Student: What is the target, and where is its site?

Tutor: It is 50S ribosomal protein L17, a component of the large ribosomal subunit, from an unclassified Candidatus Bipolaricaulota bacterium. The site spans an N-terminal loop and neighbouring helices. Every structure and outcome here is computed from models of the complex, not measured.

Student: The target sequence is MDHKTKGWNLAKSSHQKQIVANLVKGLIKNGKVDTTVAKAKEASRFADRMVTLAKKGDESARRRSFSFLNDKEAVTTLFENLGERYEDRQGGYTRVLRLPPRKGDGAEMARLTFVENQ

The starting binder, a nanobody, is QVQLVESGGGSVQAGGSLRLSCAASGQDSDILIRGWFRQAPGKEREGVAALNVDDGNTYYADSVKGRFTVSLDNAKNTVYLQMNSLKPEDTALYYCAAVKEVKSLTVEEKDVDYWGQGTQVTVSA

Predicted structure:
Amino acid sequence: MDHKTKGWNLAKSSHQKQIVANLVKGLIKNGKVDTTVAKAKEASRFADRMVTLAKKGDESARRRSFSFLNDKEAVTTLFENLGERYEDRQGGYTRVLRLPPRKGDGAEMARLTFVENQ
Amino acid sequence: QVQLVESGGGSVQAGGSLRLSCAASGQDSDILIRGWFRQAPGKEREGVAALNVDDGNTYYADSVKGRFTVSLDNAKNTVYLQMNSLKPEDTALYYCAAVKEVKSLTVEEKDVDYWGQGTQVTVSA
Repeated sequence: MDHKTKGWNLAKSSHQKQIVANLVKGLIKNGKVDTTVAKAKEASRFADRMVTLAKKGDESARRRSFSFLNDKEAVTTLFENLGERYEDRQGGYTRVLRLPPRKGDGAEMARLTFVENQ
Repeated sequence: QVQLVESGGGSVQAGGSLRLSCAASGQDSDILIRGWFRQAPGKEREGVAALNVDDGNTYYADSVKGRFTVSLDNAKNTVYLQMNSLKPEDTALYYCAAVKEVKSLTVEEKDVDYWGQGTQVTVSA
């Protein structure tokens, strides 16, 4: 039946991805972001993906990065700074550093940063 | 250009679990969506689960929601399908699939850019 698909239906989106995208924007703009260990590890995976797109550098990669980040300043910084910074590195562009537990709830905290070049 | 290689298929009794793997090699930076289709004997190939590699959004067929989980290991460039609470009707040849561009809210078999060779999953009563 023409209107009954056997493929993937991509109509739904996840609210959780907004939190991660905001962390990655903060990382790109400020060079670091502090959050829970779980969120830092998740944001690290997407930040590495964004650097990979910036290293590719073409118009398609820019559109995909903007679709995730939704922030022209963050995309500009990503493509003009970070892509070149890691041109000779394959993956592992971010680092998760443990911080003291957060007061109040004792959450395990971490700092997400970009790896320094040698 | 991109090669997809599935593994992890096999036979299991109903209620059991399996994890399928799909490793990608080649120039895969253009891939936007990765996921799984399946084809049972005498049926059309159908979409099972998909993941957008840029934002991590996941999508599932109604028949597998709550039982199957798709995930990505970026370091290994590998997509997984964790299949829990398996039923005899899950018996099929499972294909890894990858798509470079999404032009509509539906990705059908004809829209897929790269296919794996398939891995058999058999669920006995």

Numbering runs sequentially along each chain, without an antibody scheme. The first round is Leu105Ala in the binder's CDR3. The starting design has no reliable pose, so the leucine has no known partners. What's the verdict?

Tutor: Neutral, with predicted binding about the same. Trimming the side chain leaves the pose unresolved, and the starting design remains the incumbent, our best so far.

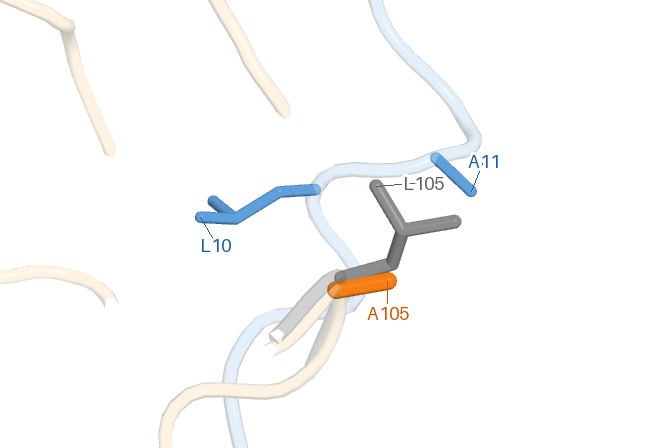
Leu105Ala near target Leu10 and Ala11, with the old side chain gray, the new one orange and target residues blue. Only one of the repeated predictions is pictured each time, with dashes for its possible hydrogen bonds; the discussion ignores those that don't recur across predictions.

Student: Next come Asp30Gly in CDR1 with Ser104Phe and Leu105Ile in CDR3, again without known contacts. In which direction do they push binding?

Tutor: Nowhere much, by prediction. Losing a charge and adding an aromatic ring yields no dependable pose, so they are dropped.

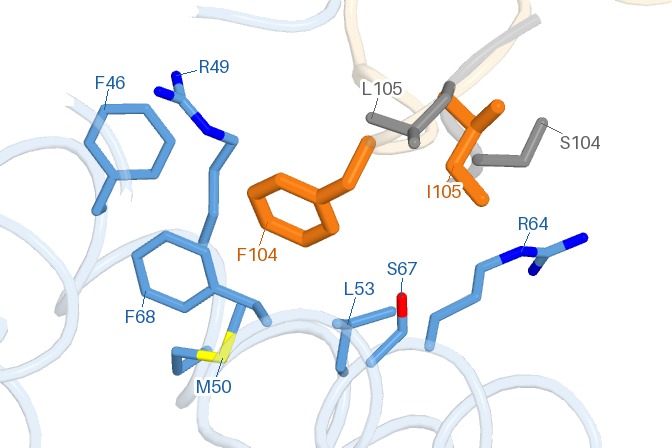
Leu105Ile and Ser104Phe near target Phe46, Arg49, Leu53 and Phe68, with the old binder laid onto the new pose.

Student: Glu108Arg reverses a CDR3 charge with no established partner. I'm worried it might wreck binding. Should I be?

Tutor: No, it seems to leave predicted binding alone. The binder still cannot be placed with confidence, and the incumbent stands.

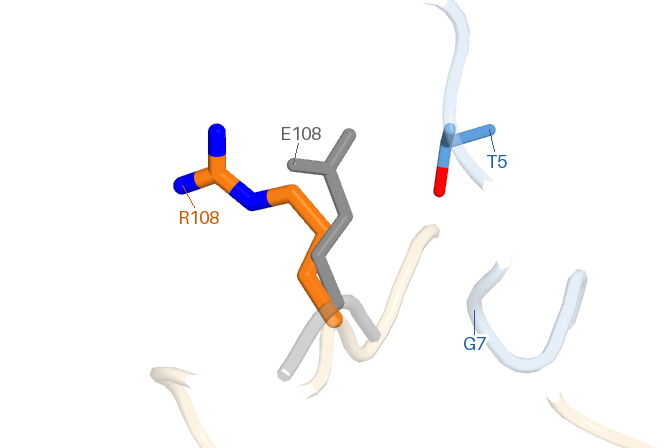
Glu108Arg near target Thr5 and Gly7.

Student: What's the verdict on Asn57Ser in CDR2, where the asparagine's contacts are also unknown?

Tutor: Neutral in the prediction. The smaller polar side chain leaves the pose uncertain and is not kept.

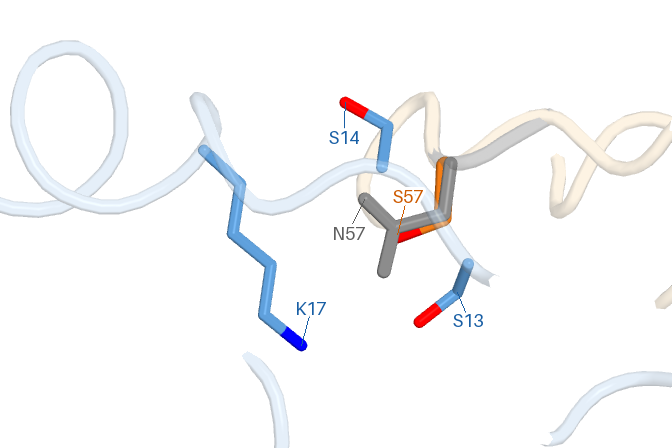
Asn57Ser near target Ser13, Ser14 and Lys17.

Student: Val102Asp replaces a CDR3 valine with no assignable contacts. Which way does binding move?

Tutor: Sharply upward in the prediction, giving a new incumbent with a credible pose. Asp102 has no steady target partner, so direct contacts don't explain it. An acid may suit this basic surface, or may change the loop's preferred shape.

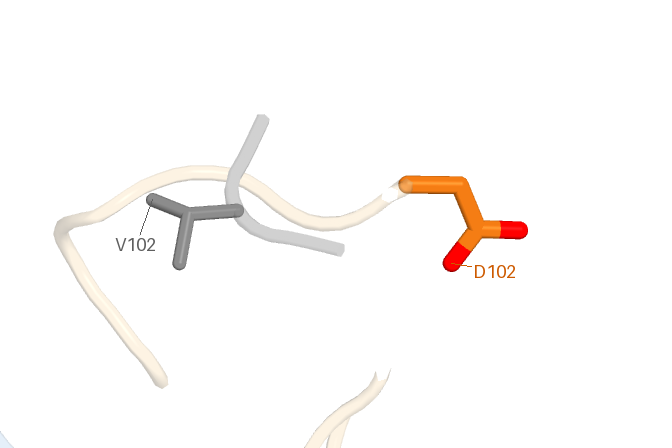
Val102Asp, with the old binder laid onto the new pose and no target residue close enough to draw.

Student: Lys100 in CDR3 makes no lasting contact with the target. Should I worry about Lys100Val?

Tutor: Yes, binding is predicted to worsen, so lysine stays. Valine finds no partner either, but the neighbouring binder Glu101 trades salt bridges with target Lys56 and Arg64 for a bridge to Arg63. The cost may be indirect, through the loop's positioning.

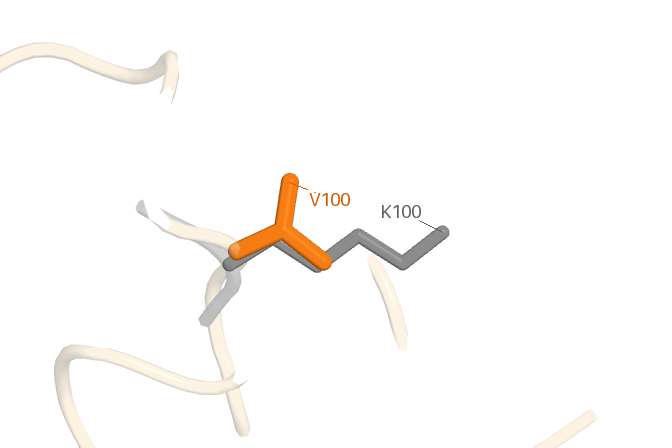
Lys100Val, with no target residue close enough to draw.

Student: Now Ser29Tyr and Ile31Tyr in CDR1, with Asp55Glu in CDR2. The old CDR1 residues make backbone hydrogen bonds to target Arg64, while Asp55 salt-bridges to Lys17 and rests against Phe68. Your verdict?

Tutor: Unfavourable, with weaker predicted binding, and the incumbent stays. Those contacts largely survive. Tyr29 adds packing on target Thr52 and Lys56, and Tyr31 and Glu55 add hydrogen bonds to Arg49 and Ser67, respectively. However, binder Asn57 loses its bond to the backbone of target Lys12, and binder Glu101 its bridge to Lys56. The larger side chains may displace useful contacts, though none can be blamed alone.

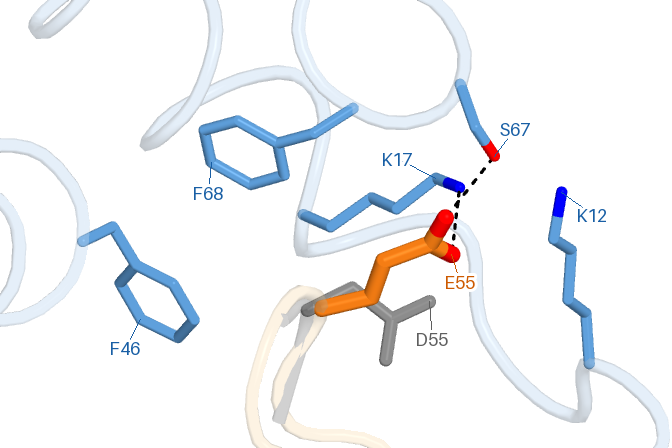
Asp55Glu near target Lys12, Lys17, Ser67 and Phe68.

Student: Binder Leu105 now lies against target Leu10 and Ala11, with a backbone hydrogen bond to Leu10. In which direction does Leu105Phe push binding?

Tutor: Downward, by prediction, so leucine stays. Phenylalanine keeps both interactions with Leu10 but loses Ala11. A flat ring probably fits this loop less well than a branched chain.

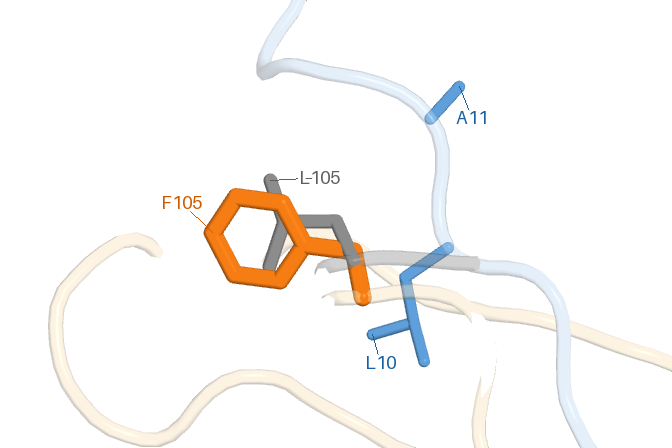
Leu105Phe beside target Leu10 and Ala11.

Student: Ala97, at the base of CDR3, touches target Trp8. Might Ala97Met wreck binding?

Tutor: Yes, predicted binding falls steeply and no reliable pose remains, so it is rejected. Alanine probably leaves room for the tryptophan ring that a larger side chain would fill.

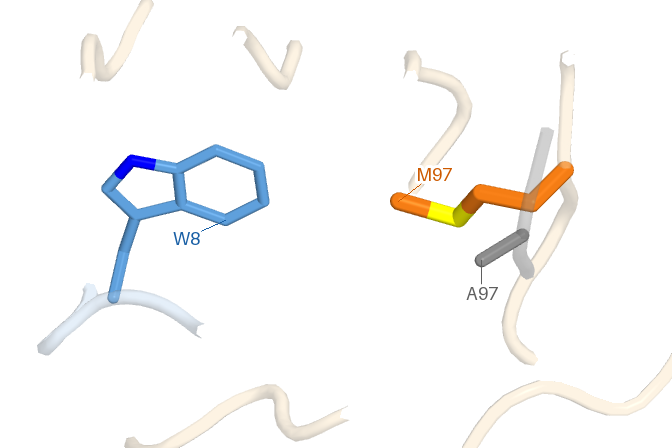
Ala97Met beside target Trp8.

Student: Next are Asp30Asn, Lys100Val and Glu101Met. Asp30 only grazes target Lys56 and Arg64, and Lys100 has no steady partner. Glu101 salt-bridges to Lys56 and Arg64 and hydrogen-bonds to Ser60. What's the verdict?

Tutor: Favourable: predicted binding improves greatly, and this becomes the incumbent. The pose shifts. Met101 nestles among target Phe46, Met50, Leu53 and Phe68, with a backbone hydrogen bond to Arg64. Val100 covers Arg49, Thr52 and Leu53, and Asn30 leans on Arg49. Binder Asp54 gains salt bridges to Arg45 and Arg49, while CDR1 gives up its backbone bonds to Arg64.

Burying that hydrophobic patch plausibly outweighs the lost polar contacts. Lys100Val alone is unfavourable, so its effect seems to depend on its companions, but their shares cannot be separated.

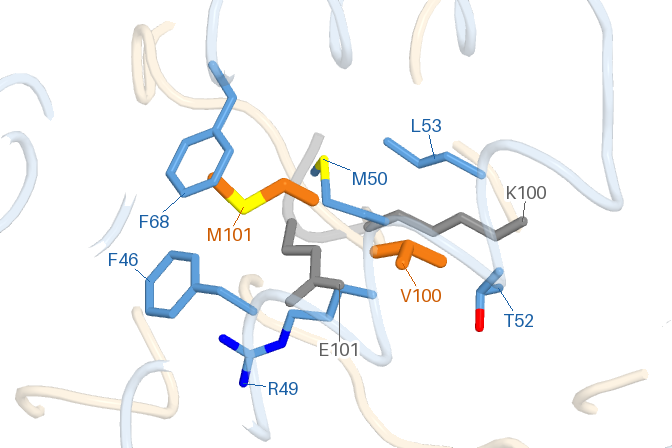
Glu101Met and Lys100Val among target Phe46, Met50, Leu53 and Phe68, with the old binder laid onto the new pose.

Student: Gln27 in CDR1 touches target Gln90, Asn30 touches Arg49, and Ala97 touches Trp8. Where do Gln27His, Asn30Tyr and Ala97Ile push binding?

Tutor: Far downward in the prediction, and the incumbent holds. The pose becomes unreliable. Crowding at position 97 would fit the methionine result, but either CDR1 substitution could contribute.

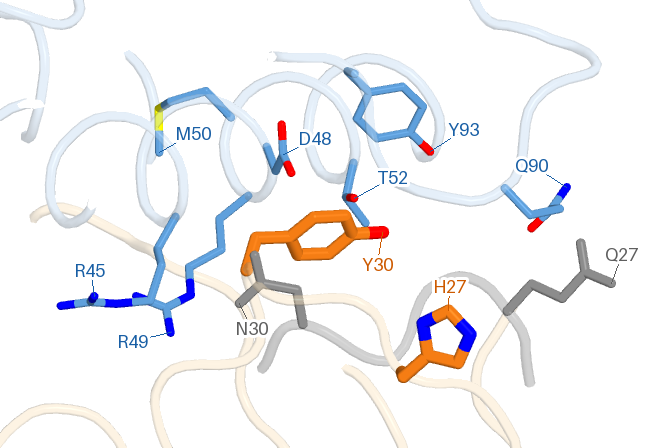
Asn30Tyr and Gln27His near target Arg49 and Gln90, with the variant laid onto the earlier design's pose.

Student: Asn30 rests on target Arg49, and Asp113 in CDR3 salt-bridges to Lys56 and Arg64. Should I worry about Asn30Leu with Asp113Lys?

Tutor: Yes, binding is predicted to be much weaker, so both are discarded. Leu30 reaches target Leu53 as well as Arg49, but Lys113 forfeits the bridges and puts a positive charge beside Lys56. Binder Val100 also slips off Arg49 and Thr52. Charge reversal is a likely culprit, although it isn't tested alone.

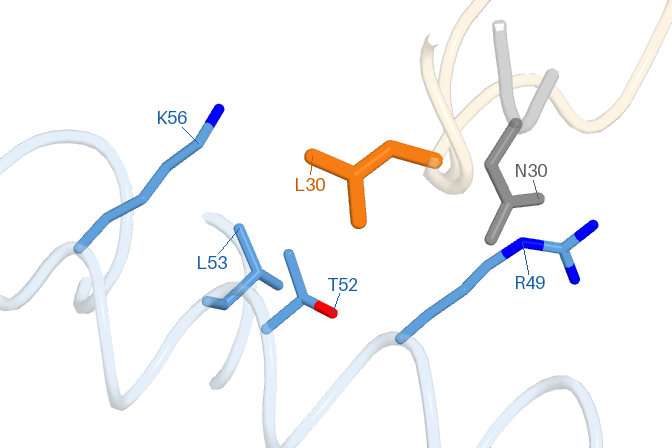
Asn30Leu near target Arg49, Thr52, Leu53 and Lys56, with the old binder laid onto the new pose.

Student: In CDR3, Lys103 just brushes target Ser67, and Val112 has no consistent contact. What's the verdict on Lys103Asp with Val112Ile?

Tutor: Favourable: predicted binding improves, and both join the incumbent. Asp103 salt-bridges to target Lys17 and sits against Phe68, while Ile112 reaches Trp8. Framework Glu44 also gains a bridge to target Lys6. Better charge pairing and extra cover for the tryptophan could each help.

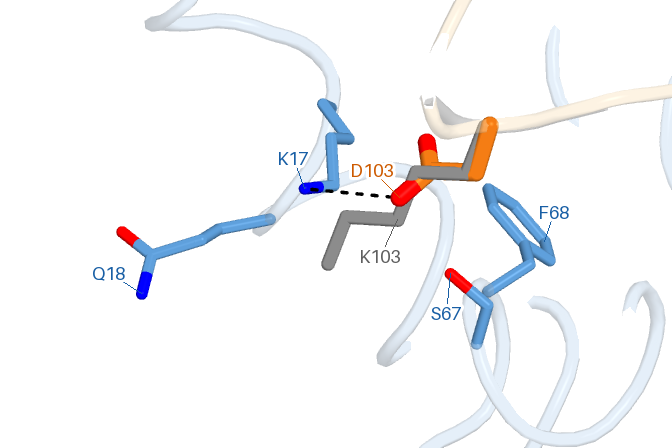
Lys103Asp near target Lys17, Gln18, Ser67 and Phe68.

Student: Now Asn30Leu, Asp102Thr and Leu105Asp. Asn30 only skims target Asp48, Arg49 and Gly91 in this model. Asp102 rests on Arg64, and Leu105 on Leu10 and Lys12. Which way does binding go?

Tutor: Steeply downward, by prediction, so none is kept. Leu30 meets target Asp48, and Thr102 scarcely reaches Arg64. Asp105 keeps the backbone bond to Leu10 but loses the packing, and binder Thr106 loses its hydrogen bond to Asn9. Removing an acid near arginine and a hydrophobic group near leucine may both hurt, as may Leu30.

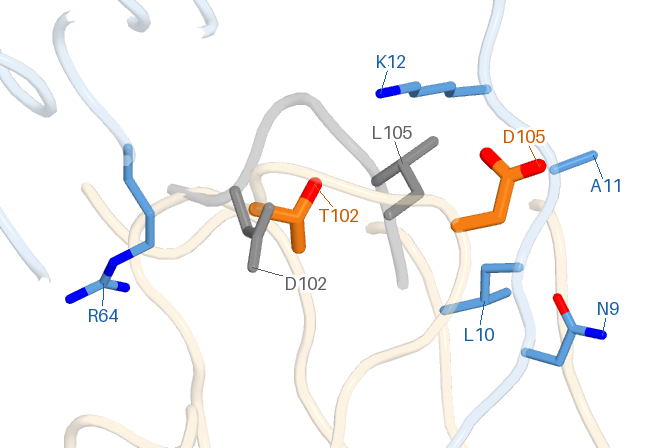
Leu105Asp and Asp102Thr near target Asn9, Leu10, Lys12 and Arg64.

Student: Asp54 in CDR2 salt-bridges to target Arg45 and Arg49. I'm worried about Asp54Tyr. Should I be?

Tutor: Yes, predicted binding drops sharply, with no trustworthy pose, and aspartate stays. Tyrosine is bulky and uncharged, so it probably cannot replace a compact acid pairing with these arginines.

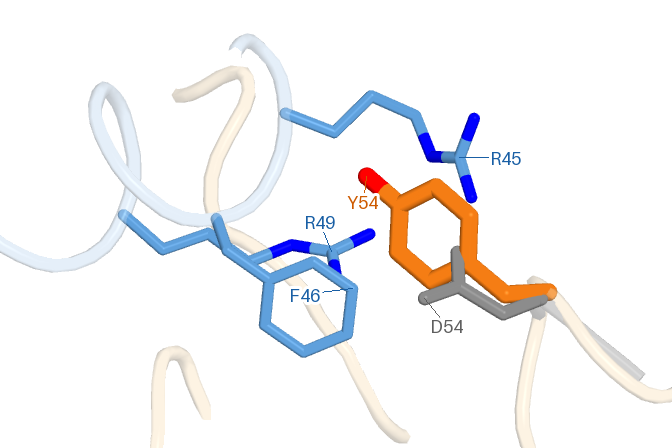
Asp54Tyr near target Arg45, Phe46 and Arg49, with the variant laid onto the earlier design's pose.

Student: What's the verdict on Asn30Ile, Ile33Val and Ser104Lys? Asn30 has only its glancing contacts, Ile33 in CDR1 lies against target Trp8 and Leu10, and Ser104 grazes Lys12.

Tutor: Unfavourable, with much weaker predicted binding, and the incumbent stays. Ile30 touches target Thr52 and makes a backbone bond to Arg49, Val33 retains the isoleucine's partners, and Lys104 hardly meets Leu10. These contacts don't explain the drop. Looser packing or added positive charge might.

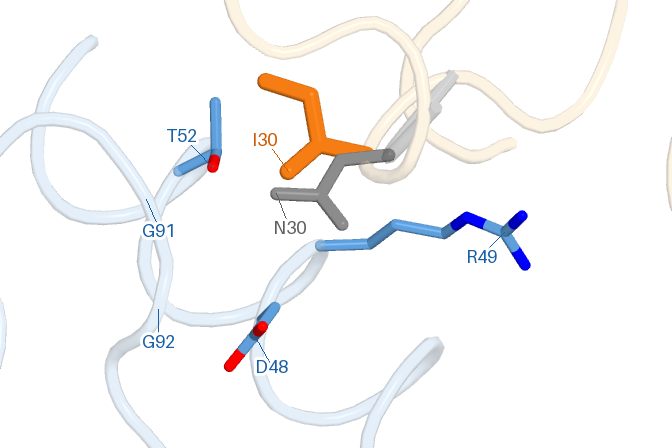
Asn30Ile near target Asp48, Arg49, Thr52 and Gly91.

Student: Which design is best overall?

Tutor: The one carrying Asp30Asn, Lys100Val, Glu101Met, Val102Asp, Lys103Asp and Val112Ile. It is predicted to bind far better than the start, with a confidently modelled interface.

Its sequence is QVQLVESGGGSVQAGGSLRLSCAASGQDSNILIRGWFRQAPGKEREGVAALNVDDGNTYYADSVKGRFTVSLDNAKNTVYLQMNSLKPEDTALYYCAAVVMDDSLTVEEKDIDYWGQGTQVTVSA

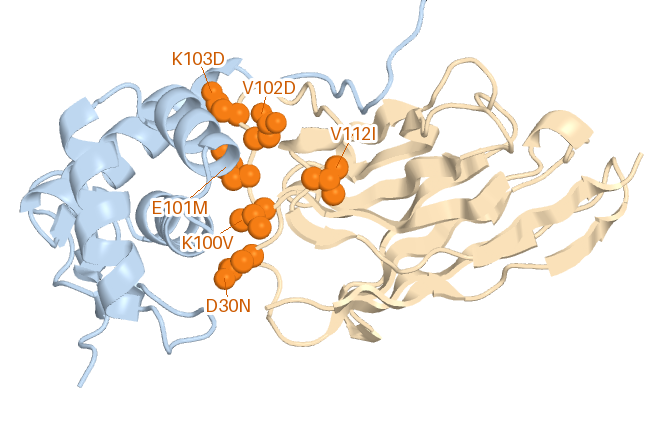
The whole final complex, with the target pale blue, the binder pale orange and side chains that differ from the start as orange spheres.

Student: So what does this target want from a binder?

Tutor: The predictions favor hydrophobic contact in two places. Binder Met101 and Val100 cover the helical patch around target Phe46, Met50, Leu53 and Phe68. Binder Ile33, Phe37, Tyr59, Val107, Ile112 and a small Ala97 surround target Trp8, while Leu105 rests on Leu10, and backbone hydrogen bonds secure that loop.

Around these, they favor acids facing the target's basic residues: binder Asp54 for Arg45 and Arg49, Asp103 for Lys17, Asp113 for Lys56 and Arg64, and Asp102 beside Arg64.

They argue against bulk at binder position 97, an aromatic at 54 or 105, and, less certainly, lysine at 113, aspartate at 105 or large hydrophobic residues at 30, which appear only in combined substitutions.